Scientist: The target is a DUF4411 family protein from Yersiniaceae, possibly just one domain of it.

Its sequence is: MTYLIDANVLIEAKNKYYHMDFCPAFWDWILRCSAGGRIFSIQNVYDELVGGNDELKDWVNLHRGIFLPVSDLQTQNNLRSIVQHVAQQQVQLPMSVGAMDEFLRGADTWLIAKAMSMGSTIVTHERLDLRCRKKFLIPNICAHFGVRYINTFDLLLALNASFILAA

The starting design, a minibinder, is: MPPYGISARVEDDQLVININRAEGSDIEEDRMRLLRALLEAAAENPDKREHILEFVAAMLEQIRDQ

Co-folded model of the target and the binder:
């Protein structure tokens, strides 16, 4: 089982509950899991994060191998299916004006498309909310396409995380 | 050789979490064990309490919708 981490999870981890000063072991654990082929993200998430001006930018630049390409044909085909679904939902529900444009501007569409191609689980802190009309939510789209999703806390439990300090 | 269990502590001003789940253990019980471990770490470490409680609050938010 492989896991793909969304951009907001990394941003929130750095800013809120896995502060790099307080919990550097979480970030080292991500690297170990990625080296073991269990945790990745995608190029589009990398592109969003290097646009920032903080220690997260430096971290992703040092560890580019975590971020997978999305250029494969299967991922592009999956992206088309997601965009078609989102366009239909924009009109049918309807979604709030601009919800589709906002969603397509980010990495989330590509993340779900890549997860479909790999059979991966998405790591996100967004929650399923089928009544939400303000924005397209990763869990809502995942539910439609049969893509699994998990939060970081359950990810720690799923992978038996051990944060051992350097001796 | 860490024993089976879930622990959290503050060591050298850093949060350390160890998760070693027994085979077949219940995920919901293990979530509660992790929450309890974090709350104990917050109680034992007033100087890091705010950061640990941010972690706990985020965890609880994720659990509320399940």
């Amino acid at each position: 089982m492989t896991y793909l981490i969304d951009a907001n999870v990394l941003i929130e981890a750095k800013n809120k509950y896995y502060h790099m000063d307080f919990c550097p072991a979480f970030w080292d654990w991500i690297l170990r899991c990625s080296a073991g082929g269990r945790i990745f993200s995608i190029q589009n998430v990398y592109d969003e994060l290097v646009g920032g001006n903080d220690e997260l930018k430096d971290w992703v630049n040092l560890h580019r191998g975590i971020f997978l390409p999305v250029s494969d044909l299967q991922t592009q085909n999956n992206l088309r299916s997601i965009v078609q679904h989102v366009a239909q939902q924009q009109v049918q529900l309807p979604m709030s004006v601009g919800a589709m444009d906002e969603f397509l501007r980010g990495a989330d569409t590509w993340l779900i498309a890549k997860a479909m191609s790999m059979g991966s689980t998405i790591v996100t802190h967004e929650r399923l909310d089928l009544r939400c009309r303000k924005k397209f939510l990763i869990p809502n789209i995942c539910a439609h396409f049969g893509v699994r999703y998990i939060n970081t806390f359950d990810l720690l439990l799923a992978l038996n995380a051990s944060f051992i300090l350097a001796a | 050789m860490p024993p089976y269990g879930i622990s959290a502590r503050v060591e050298d001003d850093q949060l350390v979490i160890n998760i070693n789940r027994a085979e077949g253990s219940d995920i919901e019980e293990d979530r509660m064990r992790l929450l309890r471990a974090l709350l104990e770490a917050a109680a034992e470490n007033p100087d890091k309490r705010e950061h640990i409680l941010e972690f706990v609050a985020a965890m609880l938010e994720q659990i509320r919708d399940q």

Where does it sit?

Colleague: On helices and loops spanning the target's E12 to A25, H125 and R127, and N151 to A166. All structures and binding changes here are computed predictions, with no measurement to confirm them.

Scientist: Would E11→G with L15→I make the binder better?

Colleague: Probably not; predicted binding is worse. E11, in the binder's first strand, has no steady contact, while L15, in the second, touches the target's F22 and shares a backbone hydrogen bond with it. The variant has no reliable pose, so its new contacts are unknown.

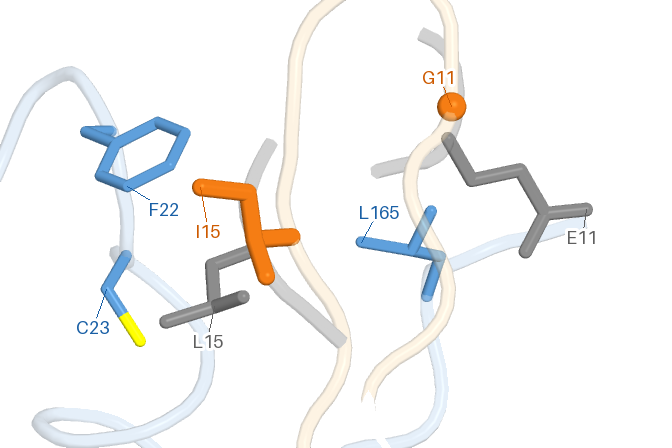
L15→I and E11→G overlaid on the earlier pose near the target's F22, C23 and L165, with old side chains gray, new ones orange and target residues blue. The close-ups each come from a single predicted structure, whose polar contacts are dashed; a bond that most other predictions lack is treated as absent in the text.

Scientist: Is L15→G with E54→V a gain or a loss?

Colleague: A large predicted loss, with no dependable pose. Glycine removes the side chain against the target's F22, and valine cannot keep the hydrogen bond from E54, in the second helix, to the target's H19. Either could matter.

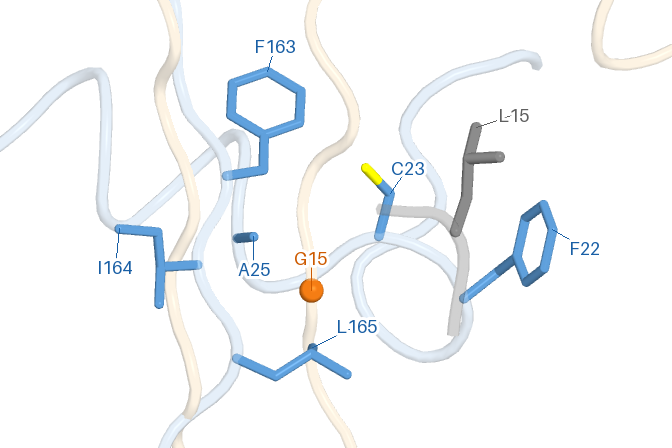
L15→G overlaid on the earlier pose near the target's F22, C23 and F163.

Scientist: Is the binder improved by Q14→E, R31→F and I52→T?

Colleague: It appears not; modelled binding worsens sharply and placement becomes uncertain. Originally Q14 rests on the target's P24, I52 on its F22, and R31, in the first helix, forms a salt bridge with its D154. Phenylalanine cannot pair charges, and threonine offers less nonpolar surface.

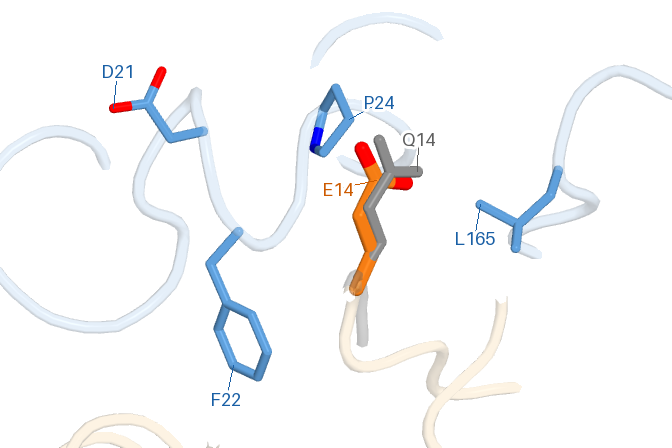
Q14→E overlaid on the earlier pose near the target's D21, F22 and P24.

Scientist: Would V10→T with I17→N help?

Colleague: Probably not; it is predicted to be far worse, without a credible pose. V10 has no steady contact, but I17 lies against the target's F163, their backbones hydrogen-bonded. Two polar substitutions may unsettle the binder's strands.

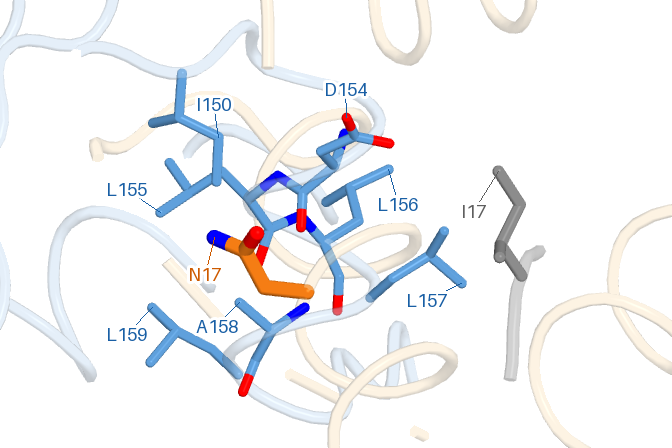
I17→N overlaid on the earlier pose near the target's L155, L156 and L157.

Scientist: Gain or loss for I6→F, L15→Y and E61→Y?

Colleague: A heavy predicted loss, with no settled placement. I6 only grazes the target's L157, L15 meets its F22, and E61 pairs with its R127. The rings may crowd the structure, and tyrosine lacks E61's charge.

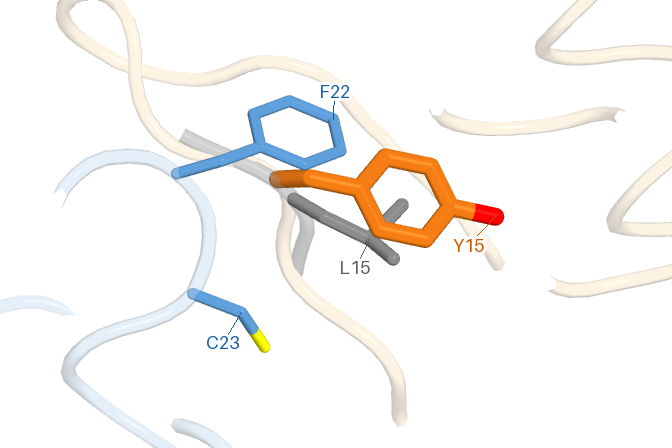
L15→Y overlaid on the earlier pose near the target's F22 and C23.

Scientist: Do N20→L and H51→S improve it?

Colleague: Apparently not; predicted binding worsens and the pose is doubtful. N20 hardly reaches the target's N160, whereas H51, in the second helix, covers its H19 and F22. Serine is probably too small for that.

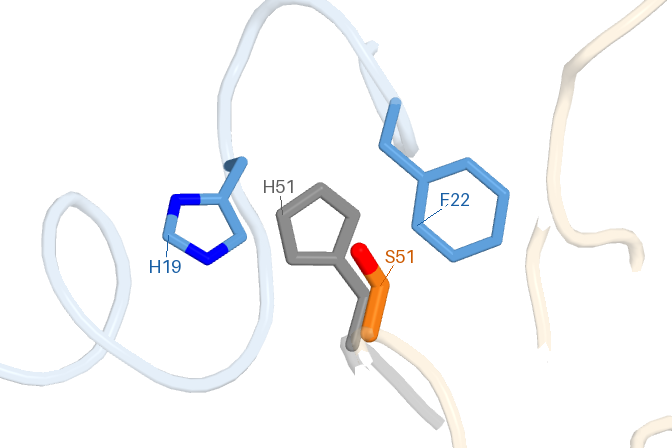
H51→S beside the target's H19 and F22.

Scientist: Would I19→K with A58→G make it better?

Colleague: Probably not; the prediction is much worse, with no trustworthy pose. I19, in the second strand, nestles against the target's L156, L157, N160 and A161, and A58 meets its Y17 and F153. Lysine brings charge to a largely nonpolar patch, and glycine may loosen the helix.

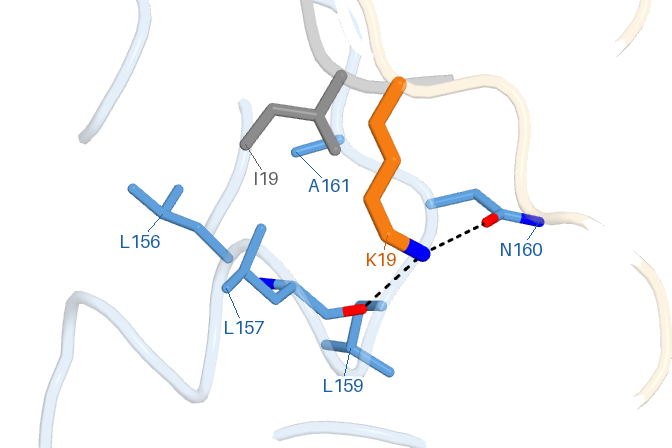
I19→K beside the target's L156, L157 and A161.

Scientist: Is N18→L with I19→S a gain or a loss?

Colleague: A predicted loss, leaving the placement unresolved. Leucine cannot make N18's side-chain hydrogen bond to the target's S162, and serine would cover less of the patch I19 occupies.

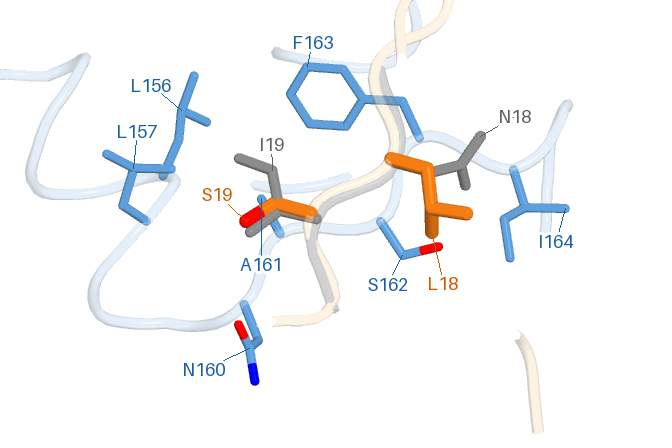
I19→S and N18→L beside the target's L156, L157 and S162.

Scientist: Is it improved by V16→A and R31→V?

Colleague: It appears not; computed binding worsens, and no pose is convincing. V16 only brushes the target's F163. Valine has neither R31's charge for the target's D154 nor its reach toward L157, a plausible cost.

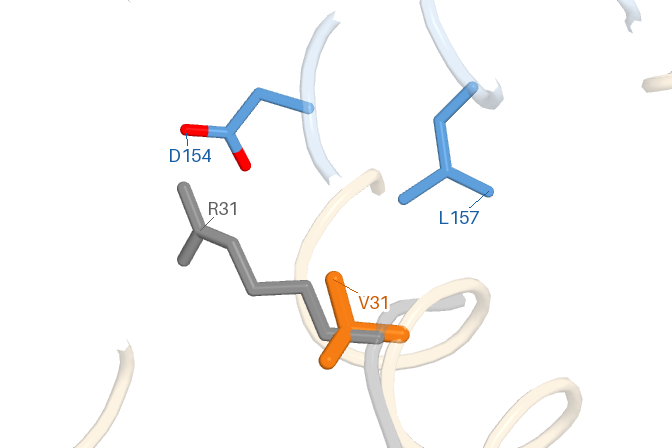
R31→V beside the target's D154 and L157.

Scientist: Would L15→M with F55→G be better?

Colleague: Probably not; it is predicted to be worse, with an uncertain pose. Methionine keeps nonpolar character near the target's F22, but glycine deletes the ring that spans the target's Y17, Y18 and F153 from the second helix. I suspect F55→G, though it isn't isolated.

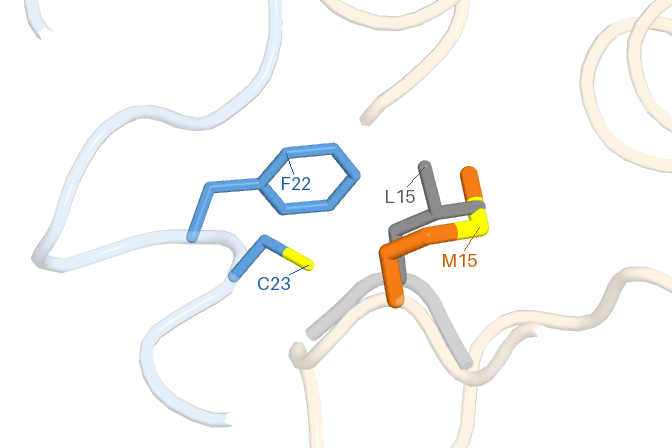
L15→M beside the target's F22 and C23.

Scientist: Gain or loss for I19→F with R31→H?

Colleague: A predicted loss, without a firm placement. Phenylalanine is nonpolar but may fit poorly against the target's L156 and L157. Histidine, shorter and mostly neutral, is an unlikely salt-bridge partner for its D154.

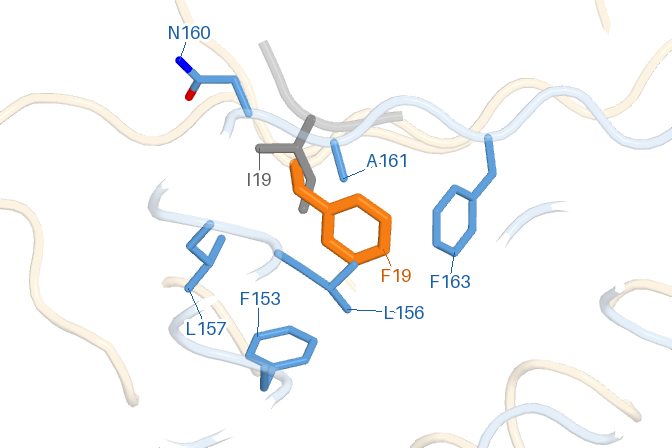
I19→F beside the target's L156, L157 and F163.

Scientist: Do Q14→R and H51→S improve the binder?

Colleague: Seemingly not; predicted binding drops and the pose is unreliable. Arginine adds length and charge by the target's P24, and serine again removes the ring against its H19 and F22. Both H51→S variants fare worse, but each carries another mutation.

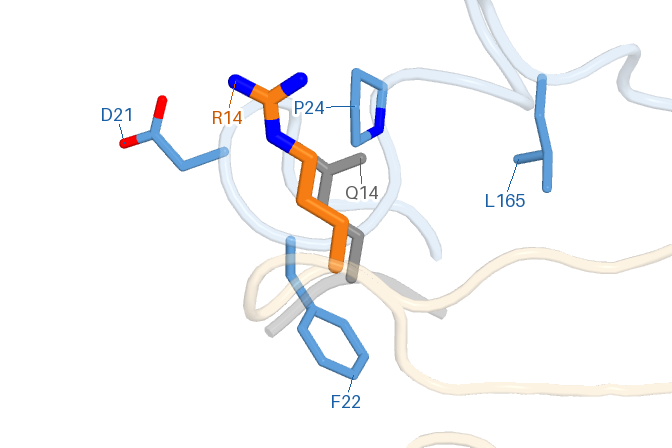
Q14→R beside the target's D21, F22 and P24.

Scientist: Would L15→E with R21→E make it better?

Colleague: Probably not; it looks far worse in the prediction, with no dependable pose. L15 meets the target's F22, where charge seems unsuitable. R21, in a loop, touches the target's L157 and N160 and hydrogen-bonds to L157's backbone, whose carbonyl glutamate would serve poorly.

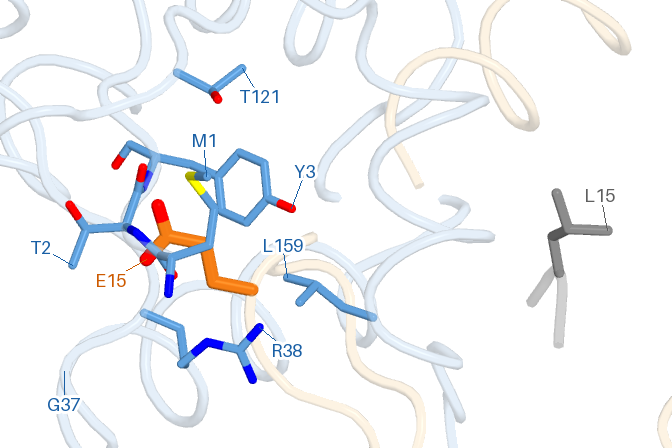
L15→E overlaid on the earlier pose, with the target's M1, Y3 and R38.

Scientist: Is D13→G with Q62→Y a gain or a loss?

Colleague: A large predicted gain, making this the best design so far. In the second helix, Y62 keeps Q62's hydrogen bond to the backbone of the target's H125 and its contacts with H125, N151 and F153, and adds R127. Tyrosine seems suited here, combining a broad ring with a polar tip. Loop position 13 skims the target's F22 either way, while L15 gains the target's C23. Glycine might ease the turn, so neither mutation gets sole credit.

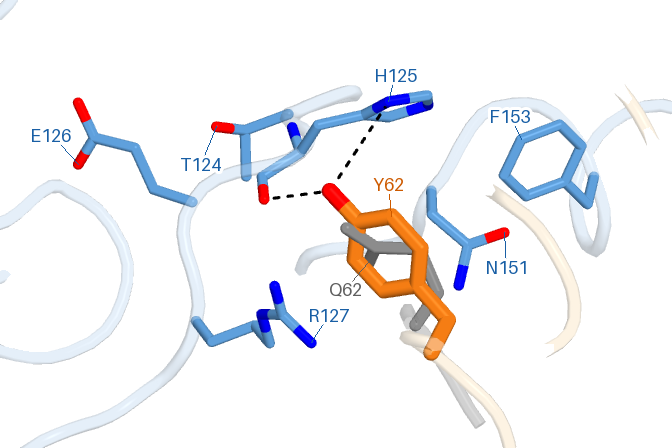
Q62→Y beside the target's H125, R127, N151 and F153.

Scientist: Is that design improved by D12→N, A43→E and N45→S?

Colleague: It appears so; predicted binding improves, and all three carry forward. The binder's loop position 12 loosens its contact with the target's L165, and positions 43 and 45 have no steady contact before or after. Q14 gains the target's A166, while V10 stops packing against its F22, and I19 against its A161. These contacts don't clearly explain the gain.

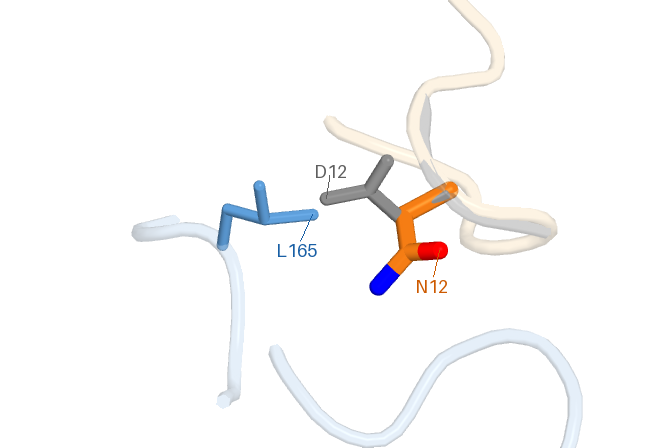
D12→N beside the target's L165.

Scientist: Would M59→F with D65→N make it better?

Colleague: Probably not; predicted binding looks unchanged, so neither is kept. Both sit in the second helix. Phenylalanine meets the target's F153 as methionine does, and N65 still touches the target's R127 but loses the salt bridge. The effects may be small or may cancel.

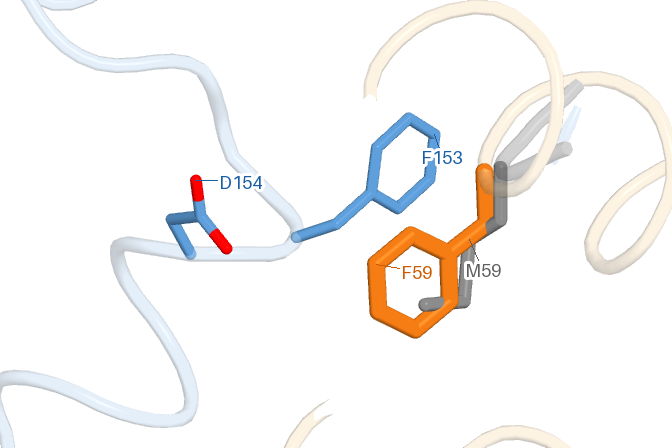
M59→F beside the target's F153 and D154.

Scientist: Gain or loss for R21→M, K48→V and Y62→E?

Colleague: A large predicted loss, with no credible pose. In the best design so far, R21 meets the target's L157 and N160, loop residue K48 its F22, and Y62 its H125, R127 and F153. Glutamate could attract R127 but lacks the ring, and valine shortens the reach toward F22. The causes can't be separated.

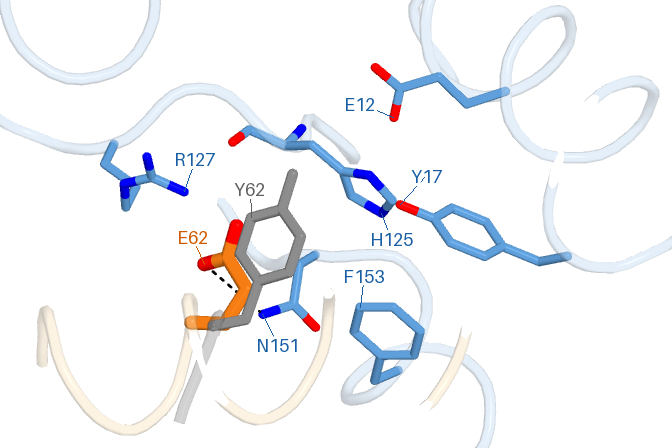
Y62→E beside the target's H125, R127 and F153.

Scientist: Is the binder improved by G5→S with D65→N?

Colleague: It appears not; predicted binding falls steeply. Position 5, in the first strand, has no steady contact either way. N65 again touches the target's R127 without a salt bridge. Q14 loses its packing and hydrogen bond with the target's A166, while R21 and L34 gain contacts with its L157. Since D65→N also appears in a neutral variant, the salt bridge alone may not explain this; serine might disturb the strand.

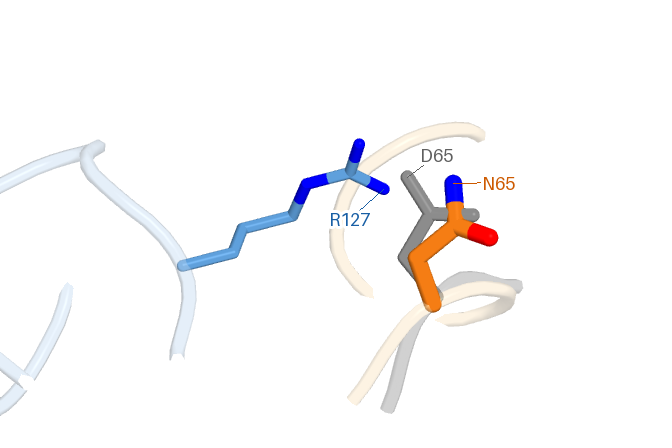
D65→N beside the target's R127.

Scientist: Which design is best overall?

Colleague: The one carrying D12→N, D13→G, A43→E, N45→S and Q62→Y. It is predicted to bind far better than the start, with a confidently modelled interface.

Its sequence is: MPPYGISARVENGQLVININRAEGSDIEEDRMRLLRALLEAAEESPDKREHILEFVAAMLEYIRDQ

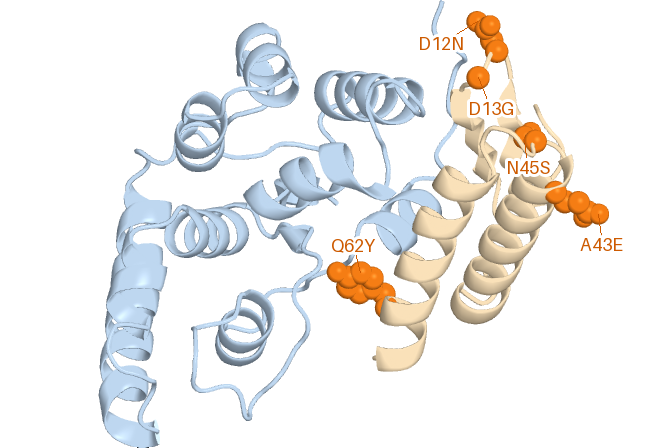
The final complex, target pale blue and binder pale orange, with side chains that differ from the start as orange spheres.

Scientist: What does this target want from a binder?

Colleague: The predictions favor a strand whose L15, I17 and I19 make backbone hydrogen bonds to the target's F22, F163 and A161, with medium-sized nonpolar side chains against F22, F163, L156 and L157. Alongside, the binder's Q14 and N18 supply polar groups for the target's A166 and S162.

In the second helix, they favor H51 and I52 against the target's F22, aromatic F55 and small A58 against its Y17 and F153, and tyrosine at 62 by its H125 and R127. Binder position 59 appears to accept methionine or phenylalanine. The binder's R31 and D65 complement the target's D154 and R127, though the evidence for needing D65 is mixed.

The predictions argue against polar, charged or bulkier replacements at binder positions 15 and 19, a polar one at 17, shrinking H51 or F55, and removing R31's charge. Every variant combines mutations, so each single-position preference remains an inference.